# Reading a minibinder interface, substitution by substitution

The target is a DUF304 domain-containing protein from Cetobacterium, and the sequence used may represent just one of its domains. Its binding site is a largely hydrophobic helical surface, bordered by loops and strands that include charged and polar residues.

Target sequence: MFFYDDFIKKIEKTKVQYKPLKKYTLEGKKMIVWLGTGVPLILIGALQGYIGYTKNYSIPYIGIAALLLFLGFKHLKNLFKYKIILDCENKRILGQGLNLSFDEIDTCTMKEGVVGKGNRLQVIIRIVTIDKREIIIPLIMGNKIDFICTLKDELKGKFSIIKG

The starting design was an 86-residue minibinder that met this site with a helix and a beta sheet.

Starting sequence: GLADALEDLLDAFMYDDEFTYYYEEDNAKLFWYFDEDGNFYGYFDFDGVSYWVYAYYEDGYFIVEIYLEDRDGNEYYFYFAFEDNN

Predicted structure:
Amino acid sequence: MFFYDDFIKKIEKTKVQYKPLKKYTLEGKKMIVWLGTGVPLILIGALQGYIGYTKNYSIPYIGIAALLLFLGFKHLKNLFKYKIILDCENKRILGQGLNLSFDEIDTCTMKEGVVGKGNRLQVIIRIVTIDKREIIIPLIMGNKIDFICTLKDELKGKFSIIKG
Amino acid sequence: GLADALEDLLDAFMYDDEFTYYYEEDNAKLFWYFDEDGNFYGYFDFDGVSYWVYAYYEDGYFIVEIYLEDRDGNEYYFYFAFEDNN
Repeated sequence: MFFYDDFIKKIEKTKVQYKPLKKYTLEGKKMIVWLGTGVPLILIGALQGYIGYTKNYSIPYIGIAALLLFLGFKHLKNLFKYKIILDCENKRILGQGLNLSFDEIDTCTMKEGVVGKGNRLQVIIRIVTIDKREIIIPLIMGNKIDFICTLKDELKGKFSIIKG
Repeated sequence: GLADALEDLLDAFMYDDEFTYYYEEDNAKLFWYFDEDGNFYGYFDFDGVSYWVYAYYEDGYFIVEIYLEDRDGNEYYFYFAFEDNN
């Protein structure tokens, strides 16, 4: 990341307010980008279906339209359902398929890494549980500083930062 | 397959600010590019029907332009504008 060292300094200097429950939704820039992919895909799917129906093209051709619509809708649905919750009162991380107790966490590390099939480094949170499961949380939520500082405060010695 | 390629397209924006992808099978060709300003440029061919897609933001609207050529060579142009109430 271009300014990872500066990001680390900001994390180390920032004090966040304790709240028993903190909710984090998708960052606005990412919301716009996800919307910008889902809508064009749905439009192509609709046109694919329209052309295929009116010109009596093959069933596999129309099947592609169904696939495009399904994936476009799924993408937009996932956009609007994105939420991560830090339940500091009950000491749990919730959302995006997670239901993880702070007590289950062995290490929680902020670092640069690659997520999915991408080839660009980005800032992630890597969690290793006491039963050796690995969980990667990409920092795509809004209010990232609050999220990381809250983890730092709640996880104490389990939390660390790997400097680039 | 094609479904995997489309899922890769949809995932590209989560993790990259700029992305190019190419996929080709017998009945499907996909090429797309996102620049760092969020402009989308795409080419799609599904069994002989071709789409050239441009998507961008302008003056508070999300714009999608689609140029379509069917199997008979007929050309169509579609302009879609969605108000950004974000």

All structures and changes in binding were computed, with none measured experimentally. Each trial made one or more substitutions in the best binder so far, called the parent. A variant replaced the parent only if its predicted binding was better.

## Trial 1: F13->A

In the binder's helix, F13 lay against target V33 and T37. Replacing it with alanine was predicted to strengthen binding, and this variant became the parent.

A13 still touched target T37, and its backbone formed a hydrogen bond to target K30. Binder D11, D16 and W32 gained contacts with target K117, K30 and T37, respectively. Removing the ring probably let the surrounding residues settle closer to the target.

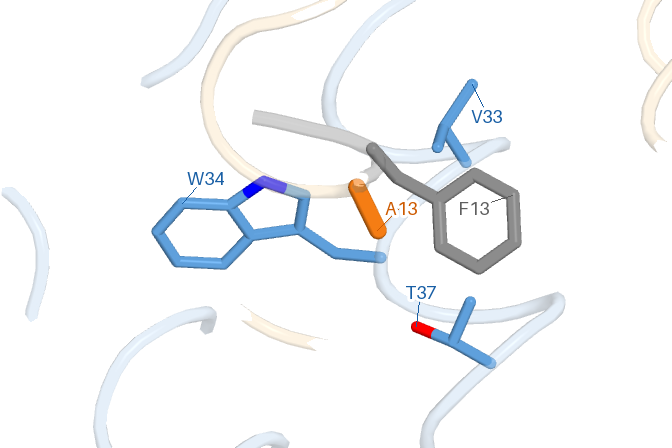
F13->A near target V33, W34 and T37, with the old side chain in gray, the new one in orange and target residues in blue. Throughout, dashed lines are the polar contacts of just the one model drawn; the text counts only contacts that most of the models share.

## Trial 2: L2->F

L2, near the start of the binder's helix, touched target I64 and L67. With phenylalanine there, predicted affinity was about the same, so the parent stayed.

F2 reached only target I64, and neighbouring binder A3 also lost target L67. Contacts gained elsewhere may have offset these losses.

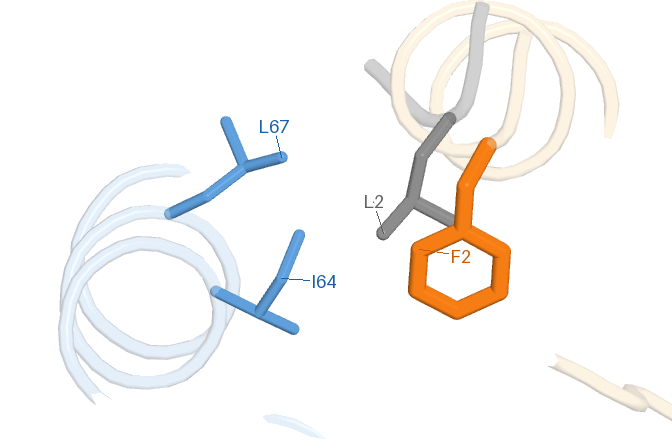
L2->F beside target I64 and L67.

## Trial 3: F19->Y

This substitution added a hydroxyl to F19, which sat in the binder's first strand and only grazed target V33 and T37. Predicted binding was essentially unchanged.

Y19 made no lasting contact with the target, suggesting that the hydroxyl found no partner at this peripheral position.

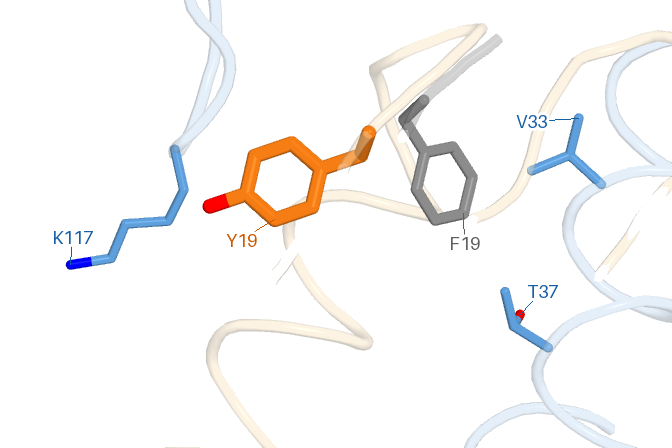
F19->Y with target V33, T37 and K117.

## Trial 4: R71->W

Binder loop residue R71, which rested against target Y57, was changed to tryptophan. The variant was neither a better nor a poorer predicted binder.

W71 touched target I51 and Y61 instead. The large ring seems to have exchanged one patch of contact for another of similar value.

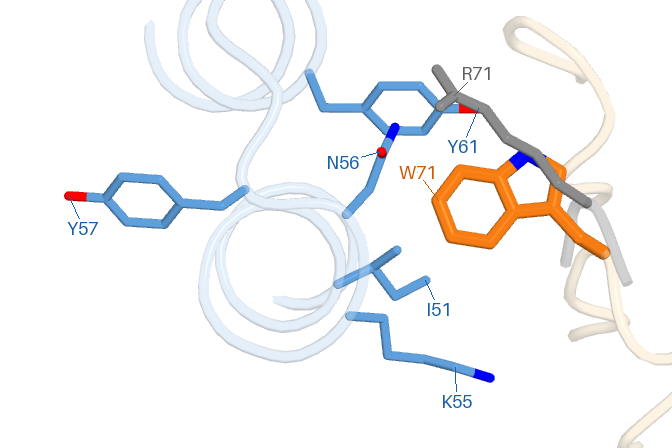
R71->W among target I51, K55, N56, Y57 and Y61.

## Trial 5: L10->F

From the binder's helix, L10 contacted target L41, L71 and H75. Enlarging it to phenylalanine made little difference to predicted affinity.

F10 kept those partners and added target T37. Binder L6 gained target L41, while binder E7 lost target L71. The patch apparently accepted either hydrophobic side chain without rewarding the extra size.

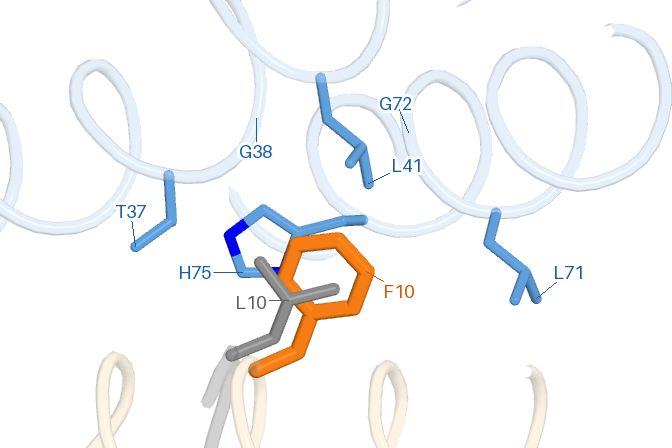
L10->F with target T37, G38, L41, L71, G72 and H75.

## Trial 6: W32->Q

W32, in the binder's second strand, leaned on target T37 and L41. Exchanging it for the smaller, polar glutamine left predicted binding about where it was.

Q32 had no consistent target contact, although binder D70 gained contact with target K55. The contacts do not readily explain why losing the ring cost so little.

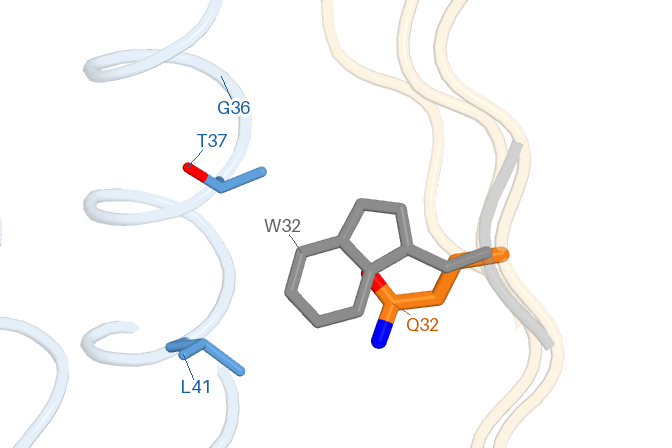
W32->Q near target G36, T37 and L41.

## Trial 7: F19->L and L68->F

Binder F19 skimmed target V33 and T37, while L68, in the binder's fifth strand, touched target L47. Together, F19->L and L68->F were predicted to weaken binding, and neither was kept.

L19 had no persistent target contact, and F68 touched target L47 and I51. These contacts offer no clear cause for the decline, and neither substitution was tested alone.

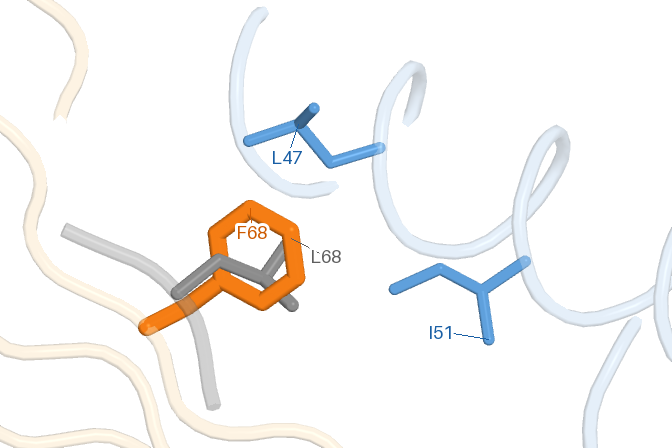
L68->F beside target L47 and I51.

## Trial 8: N27->T and I66->R

Binder loop residue N27 brushed target I64, and I66, in the binder's fifth strand, lay against target L43 and L47. With threonine and arginine in their respective places, predicted affinity remained similar to the parent's.

T27 made no stable target contact, and R66 kept only target L43. Several hydrophobic contacts disappeared elsewhere, while hydrogen bonds formed to target W34 and Q122. Gains and losses may have balanced, with arginine's aliphatic stem partly standing in for isoleucine.

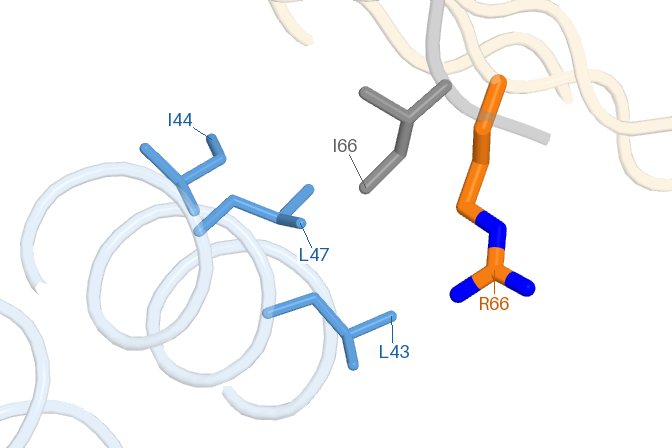
I66->R with target L43, I44 and L47.

## Trial 9: Y15->V

At the end of the binder's helix, Y15 contacted target V115, P138 and I140. Valine was predicted to bind about equally well.

V15 retained target V115 and made a backbone hydrogen bond to target Q122. That bond, along with shifts elsewhere, may have made up for the shorter reach.

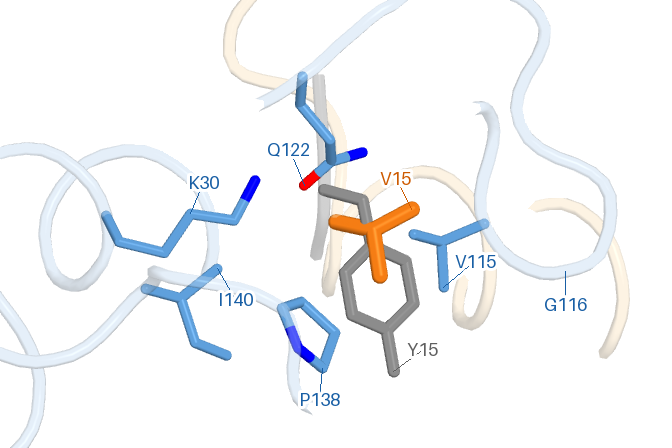
Y15->V among target K30, V115, G116, Q122, P138 and I140.

## Trial 10: D47->M and R71->M

Two charged binder loop residues became methionine: D47, which touched target Y61, and R71, which touched target Y57. The pair had no appreciable effect on predicted binding.

M47 spread over target P60, Y61 and I64, and M71 over target Y57 and Y61, each also making a backbone hydrogen bond. More contact did not bring higher predicted affinity, perhaps because holding flexible side chains in place has its own cost.

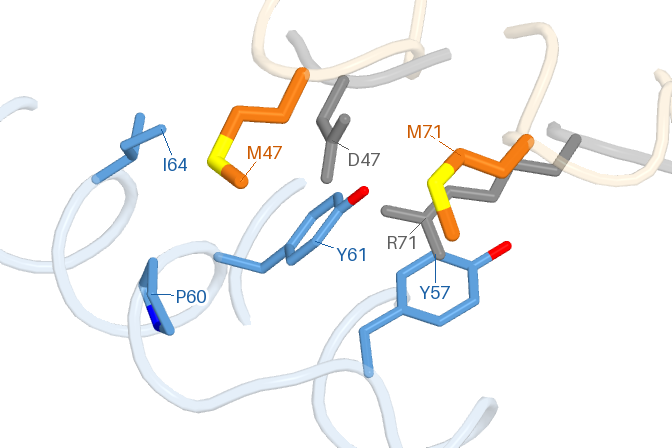
D47->M and R71->M with target Y57, P60, Y61 and I64.

## Trial 11: F34->V

F34, in the binder's second strand, sat against target V33 and T37. The valine variant was a better predicted binder and became the parent.

V34 made only glancing contact with target V33. However, binder L9 now reached target T37, and the backbone of binder A13 hydrogen-bonded to target W34. As at position 13, a bulky ring facing this target helix may have hindered the fit of its neighbours. Valine is also well suited to beta strands.

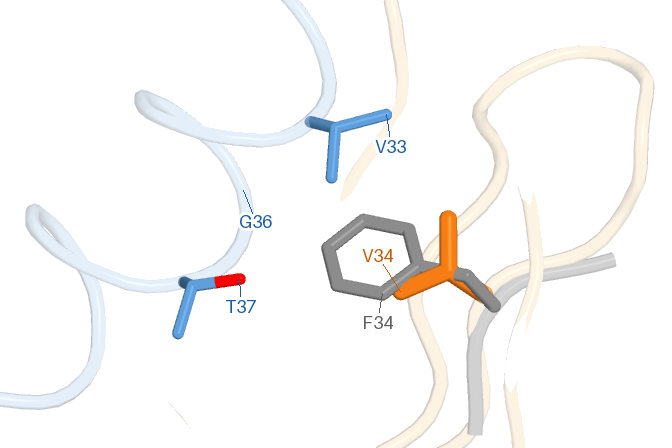
F34->V beside target V33, G36 and T37.

## Trial 12: L68->R

In the new parent, binder L68 touched target L47 and I51. Introducing arginine left predicted affinity roughly level, and leucine was retained.

R68 lost target L47, kept target I51 and hydrogen-bonded to target Y61, while binder Y51 lost its own bond to that tyrosine. The new hydrogen bond therefore looked more like a trade than an addition.

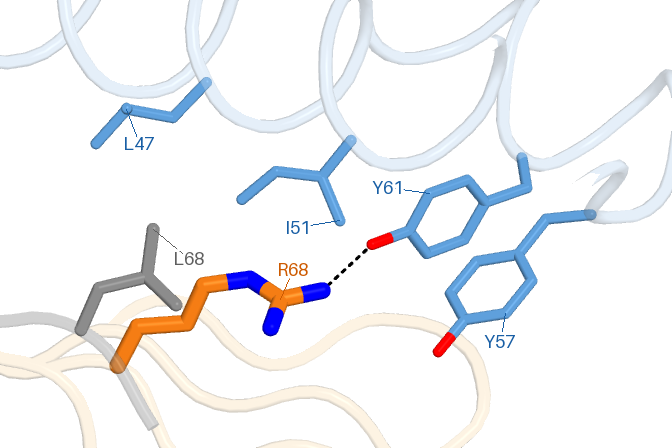
L68->R with target L47, I51, Y57 and Y61.

## Trial 13: G38->A

G38, in the binder's third strand, had no regular contact with the target. Predicted affinity was higher with alanine, which was carried forward.

A38 lightly brushed target I32. Elsewhere, binder L9 and Y15 reached target L41 and I140, respectively, and binder W32 hydrogen-bonded to target T37. Alanine restricts the backbone more than glycine does, so a steadier strand may have mattered more than the small direct contact.

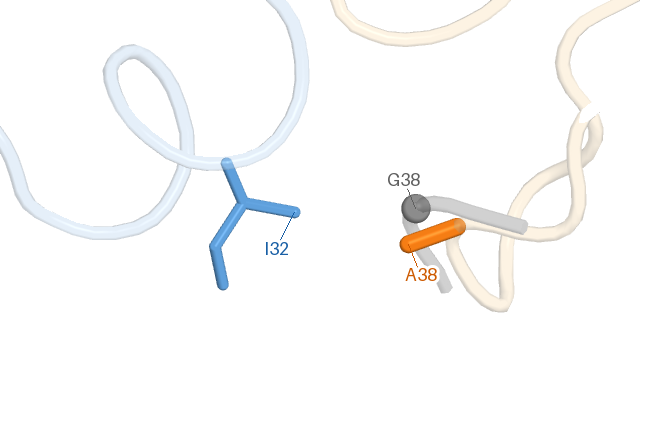
G38->A next to target I32.

## Trial 14: F40->V and D84->Y

F40, in the binder's third strand, covered target I32, V33 and G36, whereas binder loop residue D84 had no lasting target partner. Combining F40->V with D84->Y was predicted to strengthen binding, and both entered the parent.

V40 touched only target G36, while Y84 lay across target M31, I32 and L35. Binder V34 and A38 settled against target V33 and I32, respectively. Less bulk in the sheet, new aromatic cover for a hydrophobic patch, or both could explain the gain, but the trial could not separate them.

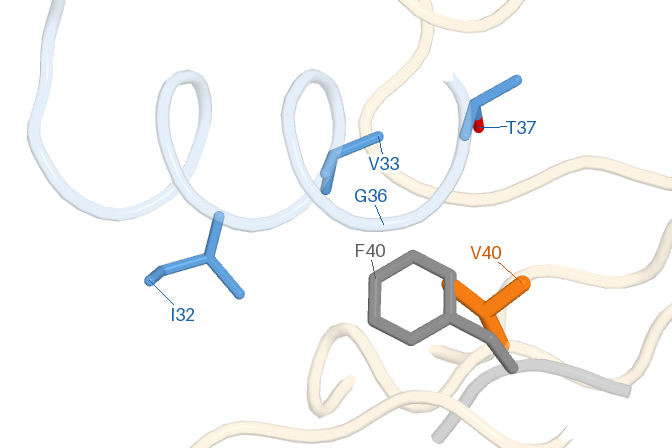
F40->V with target I32, V33, G36 and T37.

## Trial 15: E7->D

E7, in the binder's helix, rested on target L71. Aspartate, which has the same charge but is one methylene shorter, gave lower predicted affinity and was not kept.

D7 hydrogen-bonded to target H75 but no longer touched target L71. Binder D11 also lost its contacts with target G116 and K117, including a hydrogen bond to the latter's backbone. Aspartate's shorter reach and lower helix propensity may have disturbed how the helix sat.

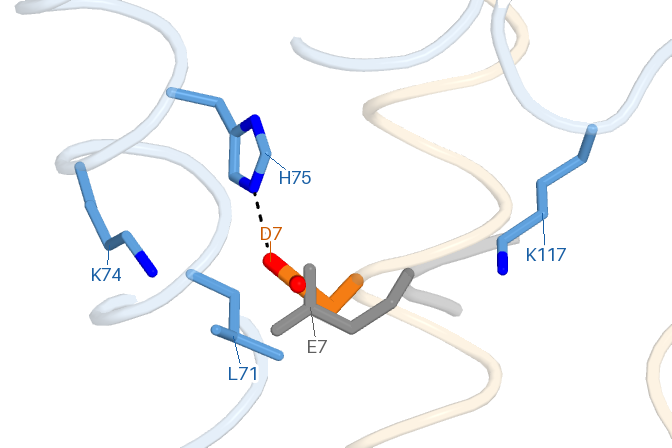
E7->D with target L71, K74, H75 and K117.

## Trial 16: V40->T

Binder V40, in contact with target G36, was replaced by the more polar threonine. Predicted binding hardly moved, so valine stayed.

T40 kept the same contact. Both side chains are small and beta-branched, which suggests that preserving the shape was enough here.

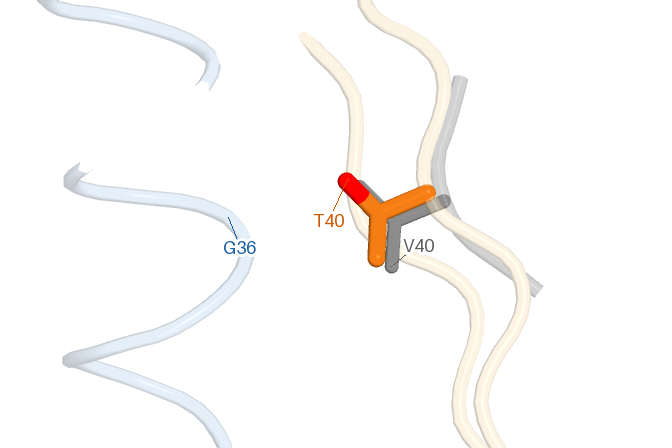
V40->T opposite target G36.

## Trial 17: L2->F and E36->D

Binder L2 now touched only target I64, and binder loop residue E36 made a backbone hydrogen bond to target K29. The variant carrying L2->F and E36->D was a comparable predicted binder, and the parent was unchanged.

F2 and D36 preserved those interactions. This agreed with the earlier tolerance of L2->F, and a bond made through the backbone plausibly depended little on side-chain length.

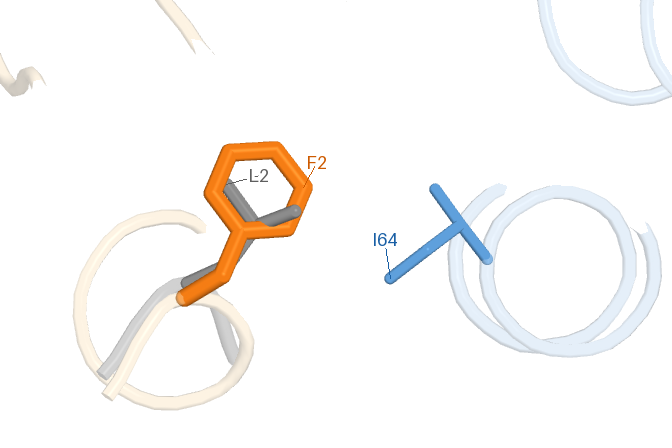
L2->F beside target I64.

## The best design

The best design was the variant from trial 14, carrying F13->A, F34->V, G38->A, F40->V and D84->Y. It was a far better predicted binder than the starting design, and its interface was modelled with confidence.

Final sequence: GLADALEDLLDAAMYDDEFTYYYEEDNAKLFWYVDEDANVYGYFDFDGVSYWVYAYYEDGYFIVEIYLEDRDGNEYYFYFAFEYNN

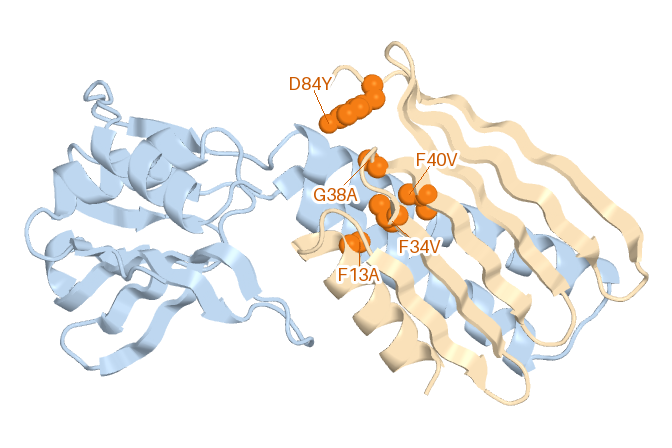
The whole final complex, with the target in pale blue, the binder in pale orange and the side chains that differ from the start as orange spheres.

## What this target wants from a binder

The predictions favor a broad hydrophobic interface. In the best design, binder L2, L6 and L10 covered target L41, I64, L67 and L71. The binder's sheet contributed F44, F46, V53, F62, V64, I66, L68, F78, F80 and F82, mostly against the target helix bearing V39, L43, I44 and L47. Polar contacts complemented this core: binder Y51 hydrogen-bonded to target Q48 and Y61, and binder aspartates formed salt bridges with target K30, K55, K117 and R120. Most of these binder positions were never varied, so their importance is inferred from the modelled structure.

Opposite target I32 to T37, the predictions favor compact side chains: alanine at binder position 13, valine at 34, and alanine over glycine at 38. They also favor valine at 40 together with tyrosine at 84, with threonine serving about as well at 40.

They argue against phenylalanine at binder positions 13 and 34, shortening E7 to aspartate, and combining F19->L with L68->F. Larger or more hydrophobic side chains at positions 2, 10, 47 and 71 brought no predicted benefit. Overall, the predictions favor a close fit along the target's helices over added bulk.